Designing an antibody Fv against a SpoIIAA-like protein from Comamonas

One glutamate on this target is touched by both chains of the antibody at once, and much of the site around it is also acidic. The target is a SpoIIAA-like protein from Comamonas, and the sequence shown may be one domain of it. The binder is an antibody Fv, a VH and a VL domain. Nothing here was measured: the structures and the outcomes alike are computed, the outcomes coming from a model's own judgement of the interface.

Target sequence: MTCDLQRWPLVRSVYDQAMDLQHYSSQLDNWALWLARKEPFALLRIYRSAAALQHPEGSAPLAKAWLQNTVPRLKGAVMAMATVVPASEYETLKQFPAGKLLGINAELFVEEAEAMDWLTAQMAAYAAQH
Starting design: VH: QVQLTESGPGLVAPSQSLSITCTVSGFSLTDYNVHWVRQPPGKGLEWLVVIFSDGYTKYNSALKSRLSISKDNSKSQVFLKMNSLQTDDTAMYYCARLGASGYWGQGTTLTVSS VL: DIELTQSPATLSVTPGDSVSLSCRASQSVNNRLHWYQQKSHESPRLLIKYASILMSGIPSRFSGSGSGTDFTLSINSVETEDFGMYFCQQNYDLKATFGGGTKLEIK

Folding the sequences together gives this model.
């Protein structure tokens, strides 16, 4: 897992392998760091394998606590979120849209270039409104 | 510069098979998905199939039993095969990179005639 | 499978008229709906992506709107170079389904 902040307000995170519970908790904690900047940001999340999408055993209580604490803080903080997944996982994940769950502008992709193009357009639209 | 170039047989008899090659340059097939789209003379665009950068595929449901797609990443080539050709398979055949961009080949004409 | 229905099939107008072309999806495609123009003997040209985002180099008289199942391409003050075929295309299910097209013709 790598997280690139060099192009802030664009945050790029890459997930190659299944996470254990410690790494899963760390990825959730990254949101607090981004929100602490008090600047709107855009998120590009790239999952390169089906294993990287799996939640580790014991993660459900952490995910629930994170949602309760974090979702109220996302409105106005997240310009947009693009998520790139393996093509084989797309139809399943599309049934659980992260945008509705988190209350943010989000889309699901299978090609990083398409996700980045969409995200760039959303960032430009956000800048024009603010 | 992104280019896609189709090459195919031009004329094929009914009941035979089509094989068309799309040769790409200016990008890697490991980074981008490639689609095949056809257009019968005077008619609209019909999507056929996609091969994704990771090798996963999706097919037009109505044509799935007659279509196959494959690629050779090292040769920058995508291959389309269609079996059991009929005269109504006569069309211009395009390969295209659709997603974030609209890069199309010039197309290659297939005529299915006895 | 997702189907796209375009209407009208043909739209006859005088240059300077403003027009709207309709595309309806059989189920929601969110904003994953794109518009292409095709002139005789040419490959299709992408005009609008994600329902409303104009491609670089496309004149500002073109605009797109809609989400879910109902989408509109609008052309304010049609110019002579705008005549041709217009297709909508969706990729919400990772297929590149096209609508049947609307022919924009003079008069």
């Amino acid at each position: 897992m790598t997280c690139d902040l060099q192009r802030w307000p664009l945050v790029r995170s890459v997930y190659d392998q299944a996470m254990d519970l410690q790494h899963y908790s760390s990825q959730l904690d990254n949101w607090a760091l981004w929100l602490a900047r008090k600047e709107p940001f855009a998120l590009l999340r790239i999952y390169r394998s089906a294993a990287a999408l799996q939640h580790p055993e014991g993660s459900a209580p952490l995910a629930k606590a994170w949602l309760q604490n974090t979702v109220p803080r996302l409105k106005g903080a997240v310009m947009a979120m693009a998520t790139v997944v393996p093509a084989s996982e797309y139809e399943t994940l599309k049934q659980f849209p992260a945008g509705k769950l988190l209350g943010i502008n989000a889309e699901l992709f299978v090609e990083e270039a398409e996700a980045m193009d969409w995200l760039t357009a959303q960032m430009a639209a956000y800048a024009a409104q603010h | 510069q992104v280019q896609l170039t189709e090459s195919g047989p031009g004329l094929v008899a009914p009941s035979q098979s089509l094989s068309i090659t799309c040769t790409v340059s200016g990008f890697s097939l490991t980074d981008y998905n490639v689609h095949w789209v056809r257009q019968p003379p005077g008619k609209g665009l019909e999507w056929l199939v996609v091969i994704f950068s990771d090798g996963y595929t999706k097919y037009n449901s109505a044509l799935k039993s007659r279509l196959s797609i494959s690629k050779d990443n090292s040769k920058s080539q995508v291959f389309l095969k269609m079996n059991s050709l009929q005269t109504d398979d006569t069309a211009m055949y395009y390969c295209a990179r659709l997603g974030a961009s609209g890069y199309w080949g010039q197309g290659t004409t297939l005529t299915v005639s006895s | 499978d997702i189907e796209l229905t375009q209407s009208p099939a043909t739209l006859s107008v005088t240059p300077g008229d403003s027009v709207s072309l309709s595309c309806r999806a059989s189920q929601s495609v969110n904003n994953r709906l794109h518009w292409y123009q095709q002139k005789s003997h040419e490959s299709p040209r992408l005009l609008i992506k994600y329902a409303s985002i104009l491609m670089s180099g496309i004149p500002s008289r073109f605009s797109g709107s809609g989400s879910g199942t109902d989408f509109t391409l609008s052309i304010n003050s049609v110019e002579t170079e705008d005549f041709g075929m217009y297709f909508c295309q969706q990729n919400y299910d990772l297929k590149a389904t096209f609508g049947g097209g609307t022919k924009l013709e003079i008069k």

Residues are numbered sequentially along each chain. Binder residues carry the label VH or VL; those without a label belong to the target.

The shared glutamate is E114. In the starting design VL R32, in CDR-L1, forms salt bridges with E114 and E107, while VL Y50 and VL N91 hydrogen-bond to E114 and VH A100 packs against it. VL K49, a framework residue, pairs with D117. Further along, VH K58 pairs with E91, and VH N33 makes a backbone hydrogen bond to E111. The greasy part of the site is smaller: VH F52 lies on A87 and V110, and VL L94 on Y90 and V110. Each mutant below is built on the best design so far and compared with it.

1. The first mutant carries VH Y32W + VH D54F, and its predicted binding is far weaker, so the starting design stays. VH Y32, in CDR-H1, packs on E111 and A113; VH D54, in CDR-H2, only grazes P86 and A87. With the two replacements the model finds no arrangement it trusts, so there are no new contacts to read. Both replacements add bulk, which may be hard to fit, but the pair cannot be separated here.

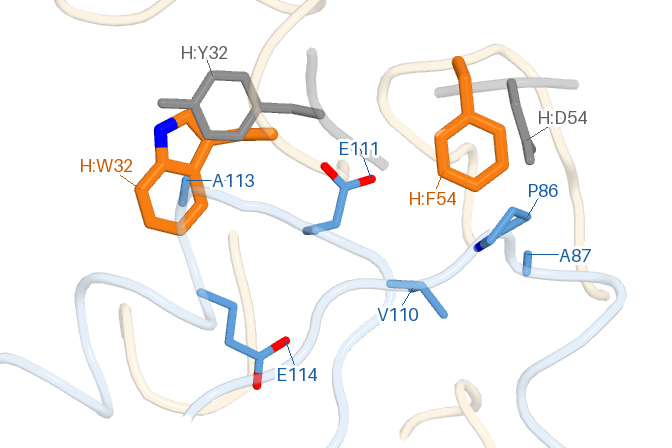
VH Y32W + VH D54F, with the old side chains in gray, the new ones in orange and target residues P86, A87, V110, E111, A113 and E114 in blue. Each close-up shows one of several predicted models, with close polar atoms joined by dashes; the description keeps to bonds found in a majority of the models.

2. The next mutant combines VH Y32H + VH F52W + VL R32M. Predicted binding is far weaker, and the design is dropped. VL R32 does a great deal beforehand: besides its salt bridges with E107 and E114, its side chain hydrogen-bonds to the backbone of L108 and packs on F109. Methionine has no charge to offer two glutamates, which is a plausible part of the loss. Again no trustworthy arrangement emerges, and three replacements share the blame.

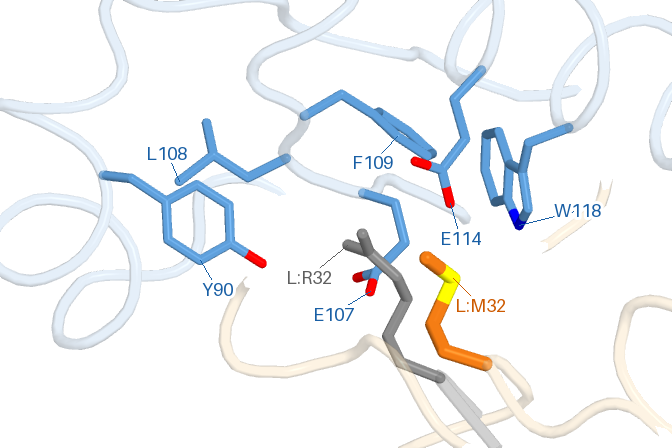
VL R32M beside target residues Y90, E107, L108, F109, E114 and W118.

3. VH A100P + VL N31T gives stronger predicted binding and becomes the best design so far. In CDR-H3, VH A100 packs on E114 alone, whereas proline at the same place packs on both E114 and D117. Its larger side chain probably offers more surface to the target. VL N31, in CDR-L1, brushes E107 and W118 beforehand, and the threonine has no steady contact. That makes the proline the more visible change, though the two replacements were never tried apart.

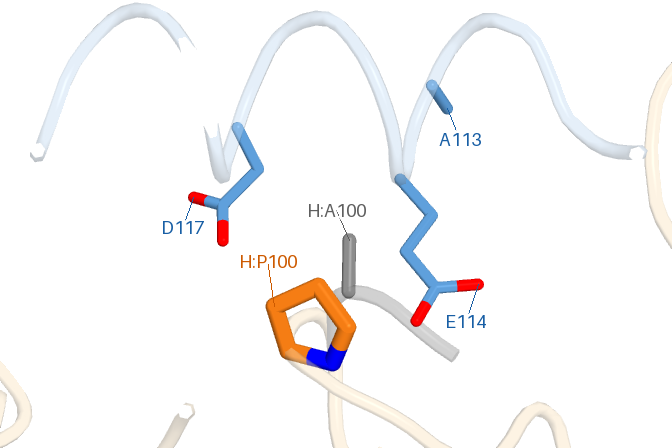
VH A100P beside target residues A113, E114 and D117.

4. A single replacement in CDR-L3, VL L94F, makes predicted binding far weaker and is not kept. The contacts at the position itself look unchanged, since leucine and phenylalanine both pack on Y90 and V110. Elsewhere VH K58 loses its salt bridge with E91 and VH P100 its packing on D117, while VH N33 gains packing on E111 and VL N30 both packs on and hydrogen-bonds to E107. The bigger aromatic ring may simply be too large for this spot, but the contact list does not show it directly.

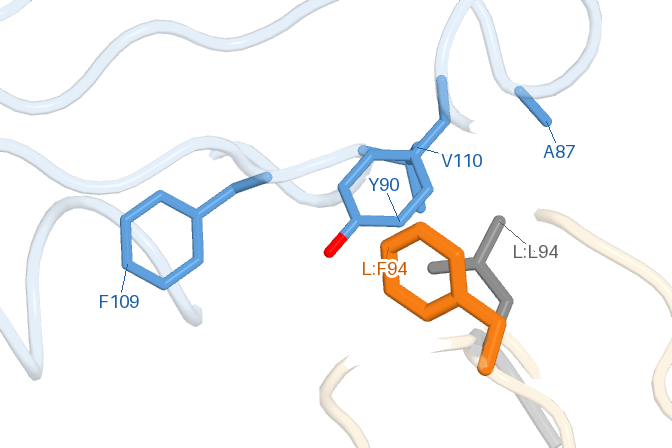
VL L94F beside target residues A87, Y90, F109 and V110.

5. With VH Y32M + VL Y92E, predicted binding is again far weaker, and the best design so far stands. VL Y92, in CDR-L3, makes backbone hydrogen bonds to Y90 and K94 and packs on K94. Glutamate keeps the packing and the bond to Y90, and even gains a salt bridge with K94, but it loses the backbone bond to K94 and brings a negative charge close to E107. That repulsion is a likely cost. VH M32, meanwhile, only grazes E111 and A113, so part of the loss may come from there.

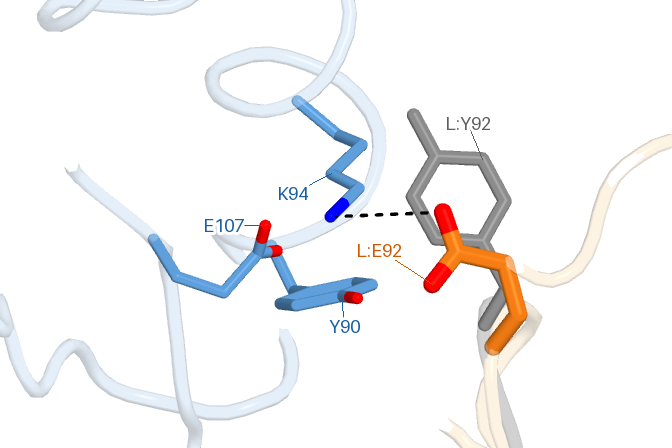
VL Y92E beside target residues Y90, K94 and E107.

6. VL D93Y, alone in CDR-L3, gives stronger predicted binding and is carried forward. The aspartate only brushes E91 and K94; the tyrosine packs on K94. Next to it, VL L94 gains a backbone hydrogen bond to E91 and packs on that residue. There are losses too: the VH K58 salt bridge with E91, the VH P100 packing on D117, and one of the VL Y50 hydrogen bonds to E114. Taking a negative charge away from the neighbourhood of E91 probably helps.

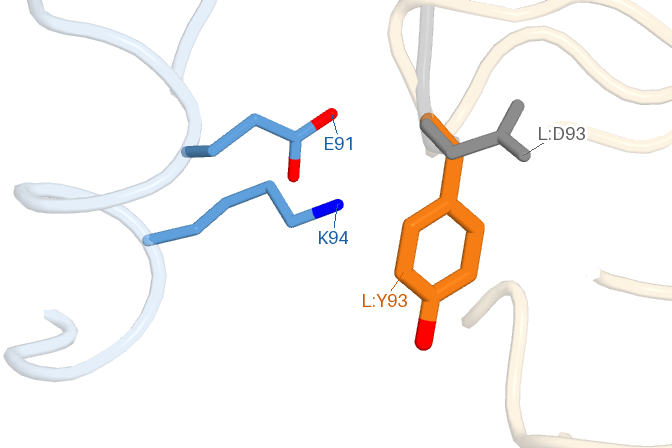
VL D93Y beside target residues E91 and K94.

7. In CDR-H2, VH F52V leaves predicted binding about the same, and the phenylalanine is kept for now. The ring packs on A87 and V110, the smaller valine on A87 only. Other contacts appear in its place: the side chain of VH D54 hydrogen-bonds to the backbone of A87, VL N30 hydrogen-bonds to E107, and VL Y50 packs on D117. It seems that a modest greasy side chain is enough against a residue as small as alanine.

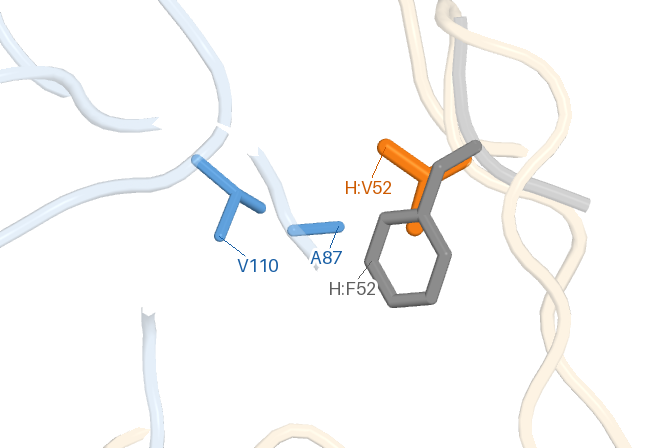
VH F52V beside target residues A87 and V110.

8. VL L94Y turns out far weaker in predicted binding, and the leucine stays. By this stage VL L94 packs on Y90, E91 and V110 and makes a backbone hydrogen bond to E91. The tyrosine still packs on Y90 and V110, but both contacts with E91 are gone. As with phenylalanine at this position, the size of the aromatic side chain is the natural suspect.

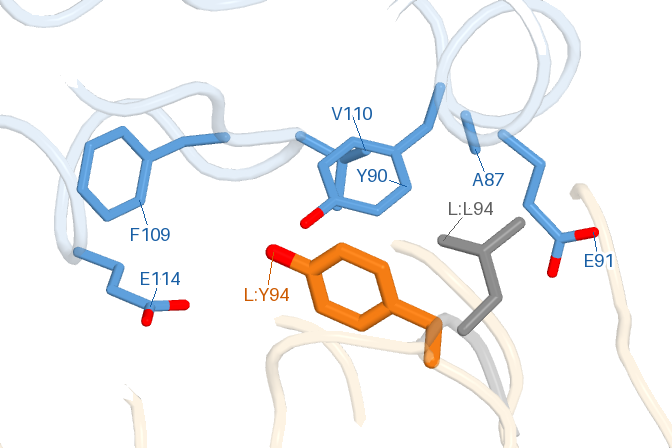
VL L94Y beside target residues A87, Y90, E91, F109, V110 and E114.

9. Three replacements arrive together in VH N33S + VH F52V + VL Y93S, and predicted binding is stronger, which makes this the best design so far. VH S33 keeps the backbone hydrogen bond to E111 and adds another to the same residue. VH V52 packs on A87, V110 and E111, and the unchanged VH S53 now packs on E111 and hydrogen-bonds to it twice, once through its backbone. VL S93 trades packing on K94 for a hydrogen bond to E91. Against this, VH Y32 no longer packs on E111, VL Y50 loses its bond to the backbone of E114, and VL L94 stops packing on E91. Small polar side chains can hydrogen-bond to glutamates, which may be what helps here. VH F52V made no difference by itself earlier, but in this combination no single replacement can be given the credit.

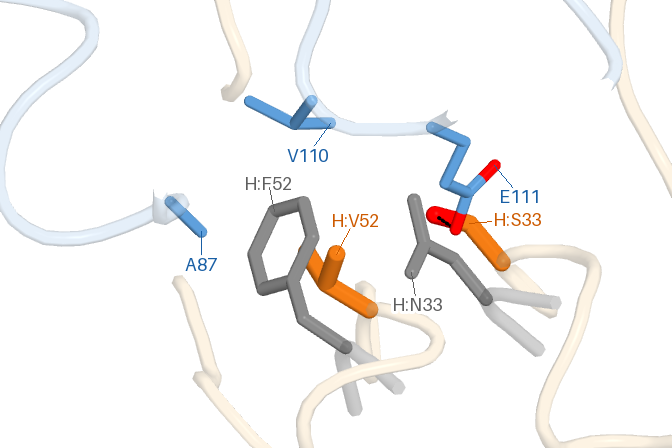
VH F52V and VH N33S beside target residues A87, V110 and E111.

10. VH P100R + VL R32N weakens predicted binding, plainly rather than drastically, and is set aside. The new VH arginine finds work: its side chain hydrogen-bonds to the backbone of A113, its own backbone bonds to E114, and it packs on E114 and D117. On the other chain, VL N32 keeps only a hydrogen bond to E107, so the salt bridges with E107 and E114, the packing on F109 and the bond to L108 all disappear. VL N91 also loses its hydrogen bond to E114. The missing positive charge in VL is the likelier cause, though the two replacements are not separated.

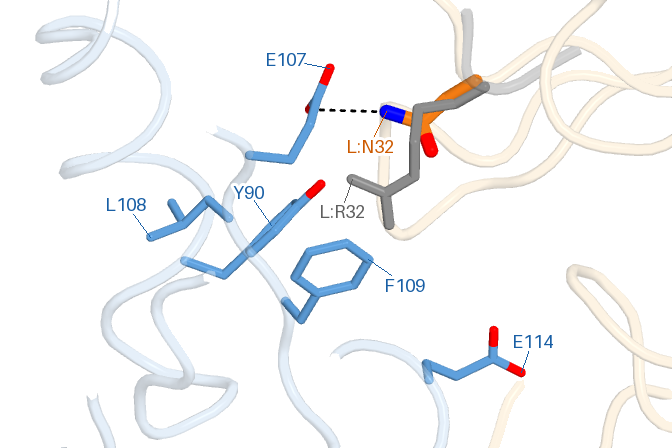
VL R32N beside target residues Y90, E107, L108, F109 and E114.

11. VH D31H + VL Y50F changes predicted binding hardly at all, and the best design so far is unchanged. VL Y50, in CDR-L2, hydrogen-bonds to E114 and packs on W118; phenylalanine cannot make that bond but packs on both D117 and W118. VH residue 31 is at the edge of the contact either way, touching E111 lightly. In VH, V52 loses its packing on E111 and S53 its hydrogen bonds there. The aromatic ring of VL Y50 may matter more than its hydroxyl, although a second replacement clouds the comparison.

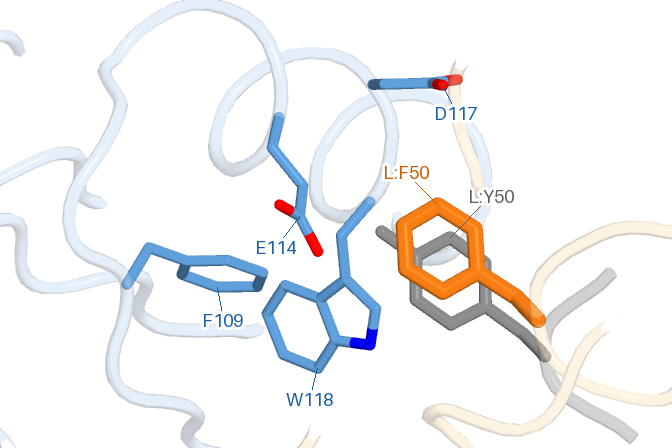
VL Y50F beside target residues F109, E114, D117 and W118.

12. For VH Y32R, predicted binding comes out level with the best design so far, which is retained. The arginine packs on A113 as the tyrosine did, and adds a salt bridge with D117. Opposite charges ought to suit each other here, yet no gain is predicted, and the contacts do not say why.

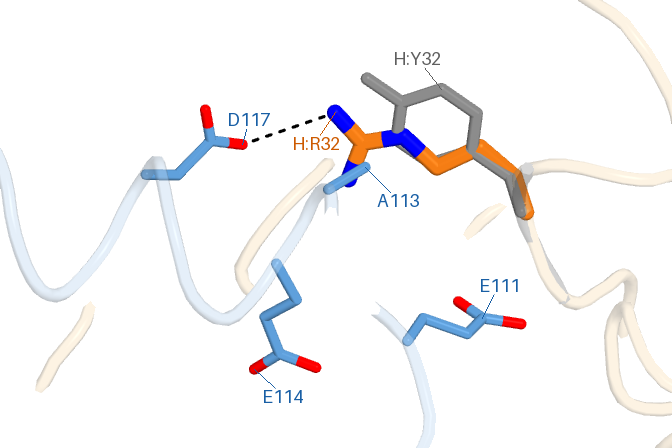
VH Y32R beside target residues E111, A113, E114 and D117.

13. VL I53V + VL Y92K is also a draw in predicted binding, and neither replacement is carried forward. VL residue 53, in CDR-L2, barely meets A121 as isoleucine or as valine. VL K92 keeps the backbone hydrogen bond to Y90, gives up the contacts with K94, and gains a salt bridge with E107. A positive charge near E107 is probably easier to accept than the negative one tried earlier at this position. Around it, VL Y50 picks up packing and a hydrogen bond to D117, and VL L94 packs on E91 again, while VH V52 stops packing on E111.

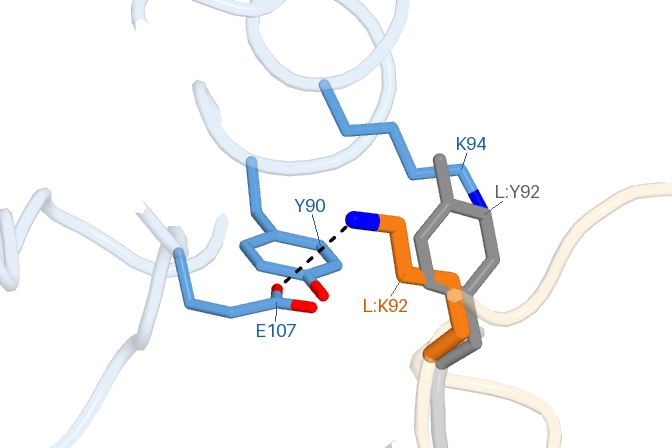
VL Y92K beside target residues Y90, K94 and E107.

14. VH D31N + VH Y32V + VL R32D brings predicted binding far below the best design so far and is rejected. The binder is now placed differently on the target: VL D32 forms a salt bridge with R73, VH N31 grazes C3, and VH V32 has no steady contact. An aspartate facing E107 and E114 would be repelled, which may be why the original placement is abandoned, but three replacements act together.

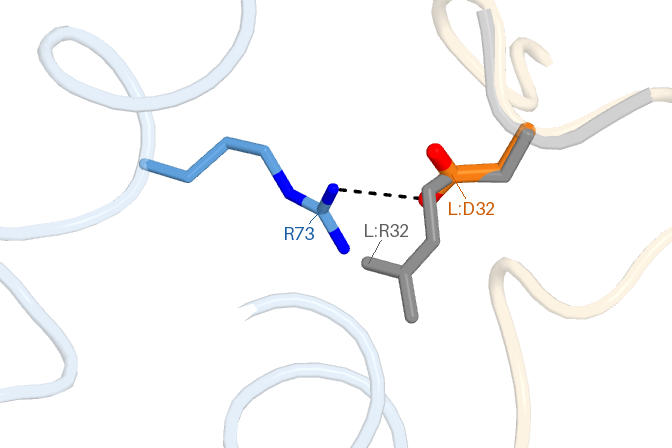
VL R32D beside target residue R73, with the old binder laid onto the new pose.

The overall best is therefore the mutant from paragraph 9. It differs from the starting design by VH N33S + VH F52V + VH A100P + VL N31T + VL D93S, and its predicted binding is far stronger than where the series began.

Final design: VH: QVQLTESGPGLVAPSQSLSITCTVSGFSLTDYSVHWVRQPPGKGLEWLVVIVSDGYTKYNSALKSRLSISKDNSKSQVFLKMNSLQTDDTAMYYCARLGPSGYWGQGTTLTVSS VL: DIELTQSPATLSVTPGDSVSLSCRASQSVNTRLHWYQQKSHESPRLLIKYASILMSGIPSRFSGSGSGTDFTLSINSVETEDFGMYFCQQNYSLKATFGGGTKLEIK

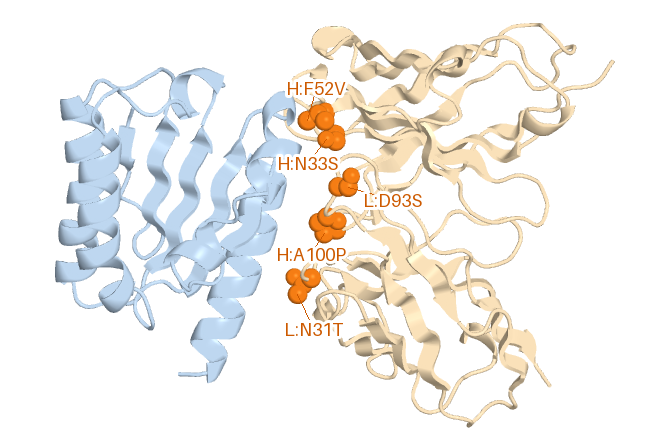
The whole final complex, with the target in pale blue, the binder in pale orange and the side chains that differ from the starting design as orange spheres.

What does this target want from a binder? The predictions favor a positive charge in CDR-L1 to meet E107 and E114. Methionine, asparagine and aspartate at VL 32 all come with weaker predicted binding, though never as the only replacement. They favor leucine at VL 94 against Y90 and V110, and this lesson is cleaner, because phenylalanine and tyrosine each fail there alone. At VL 93, losing the aspartate near E91 helps in the one isolated test, and serine sits there in the best design.

On the VH side, a small greasy residue at 52 is enough for A87 and V110, and serines at 33 and 53 suit E111, though their share of the gain is unproven. Proline at VH 100 goes with an improvement, again in company. VH 32 tolerates arginine, while its other replacements appear only in losing combinations. An aromatic ring at VL 50 fits beside W118, with or without its hydroxyl. VL K49 and VL N91 hold contacts with D117 and E114 but were never varied, so keeping them is simply the cautious choice.

What to avoid, as far as these predictions go, is new negative charge near E107 and E114, and large aromatic side chains at VL 94. A new contact is no guarantee either: the added salt bridge of VH Y32R earns nothing in the prediction.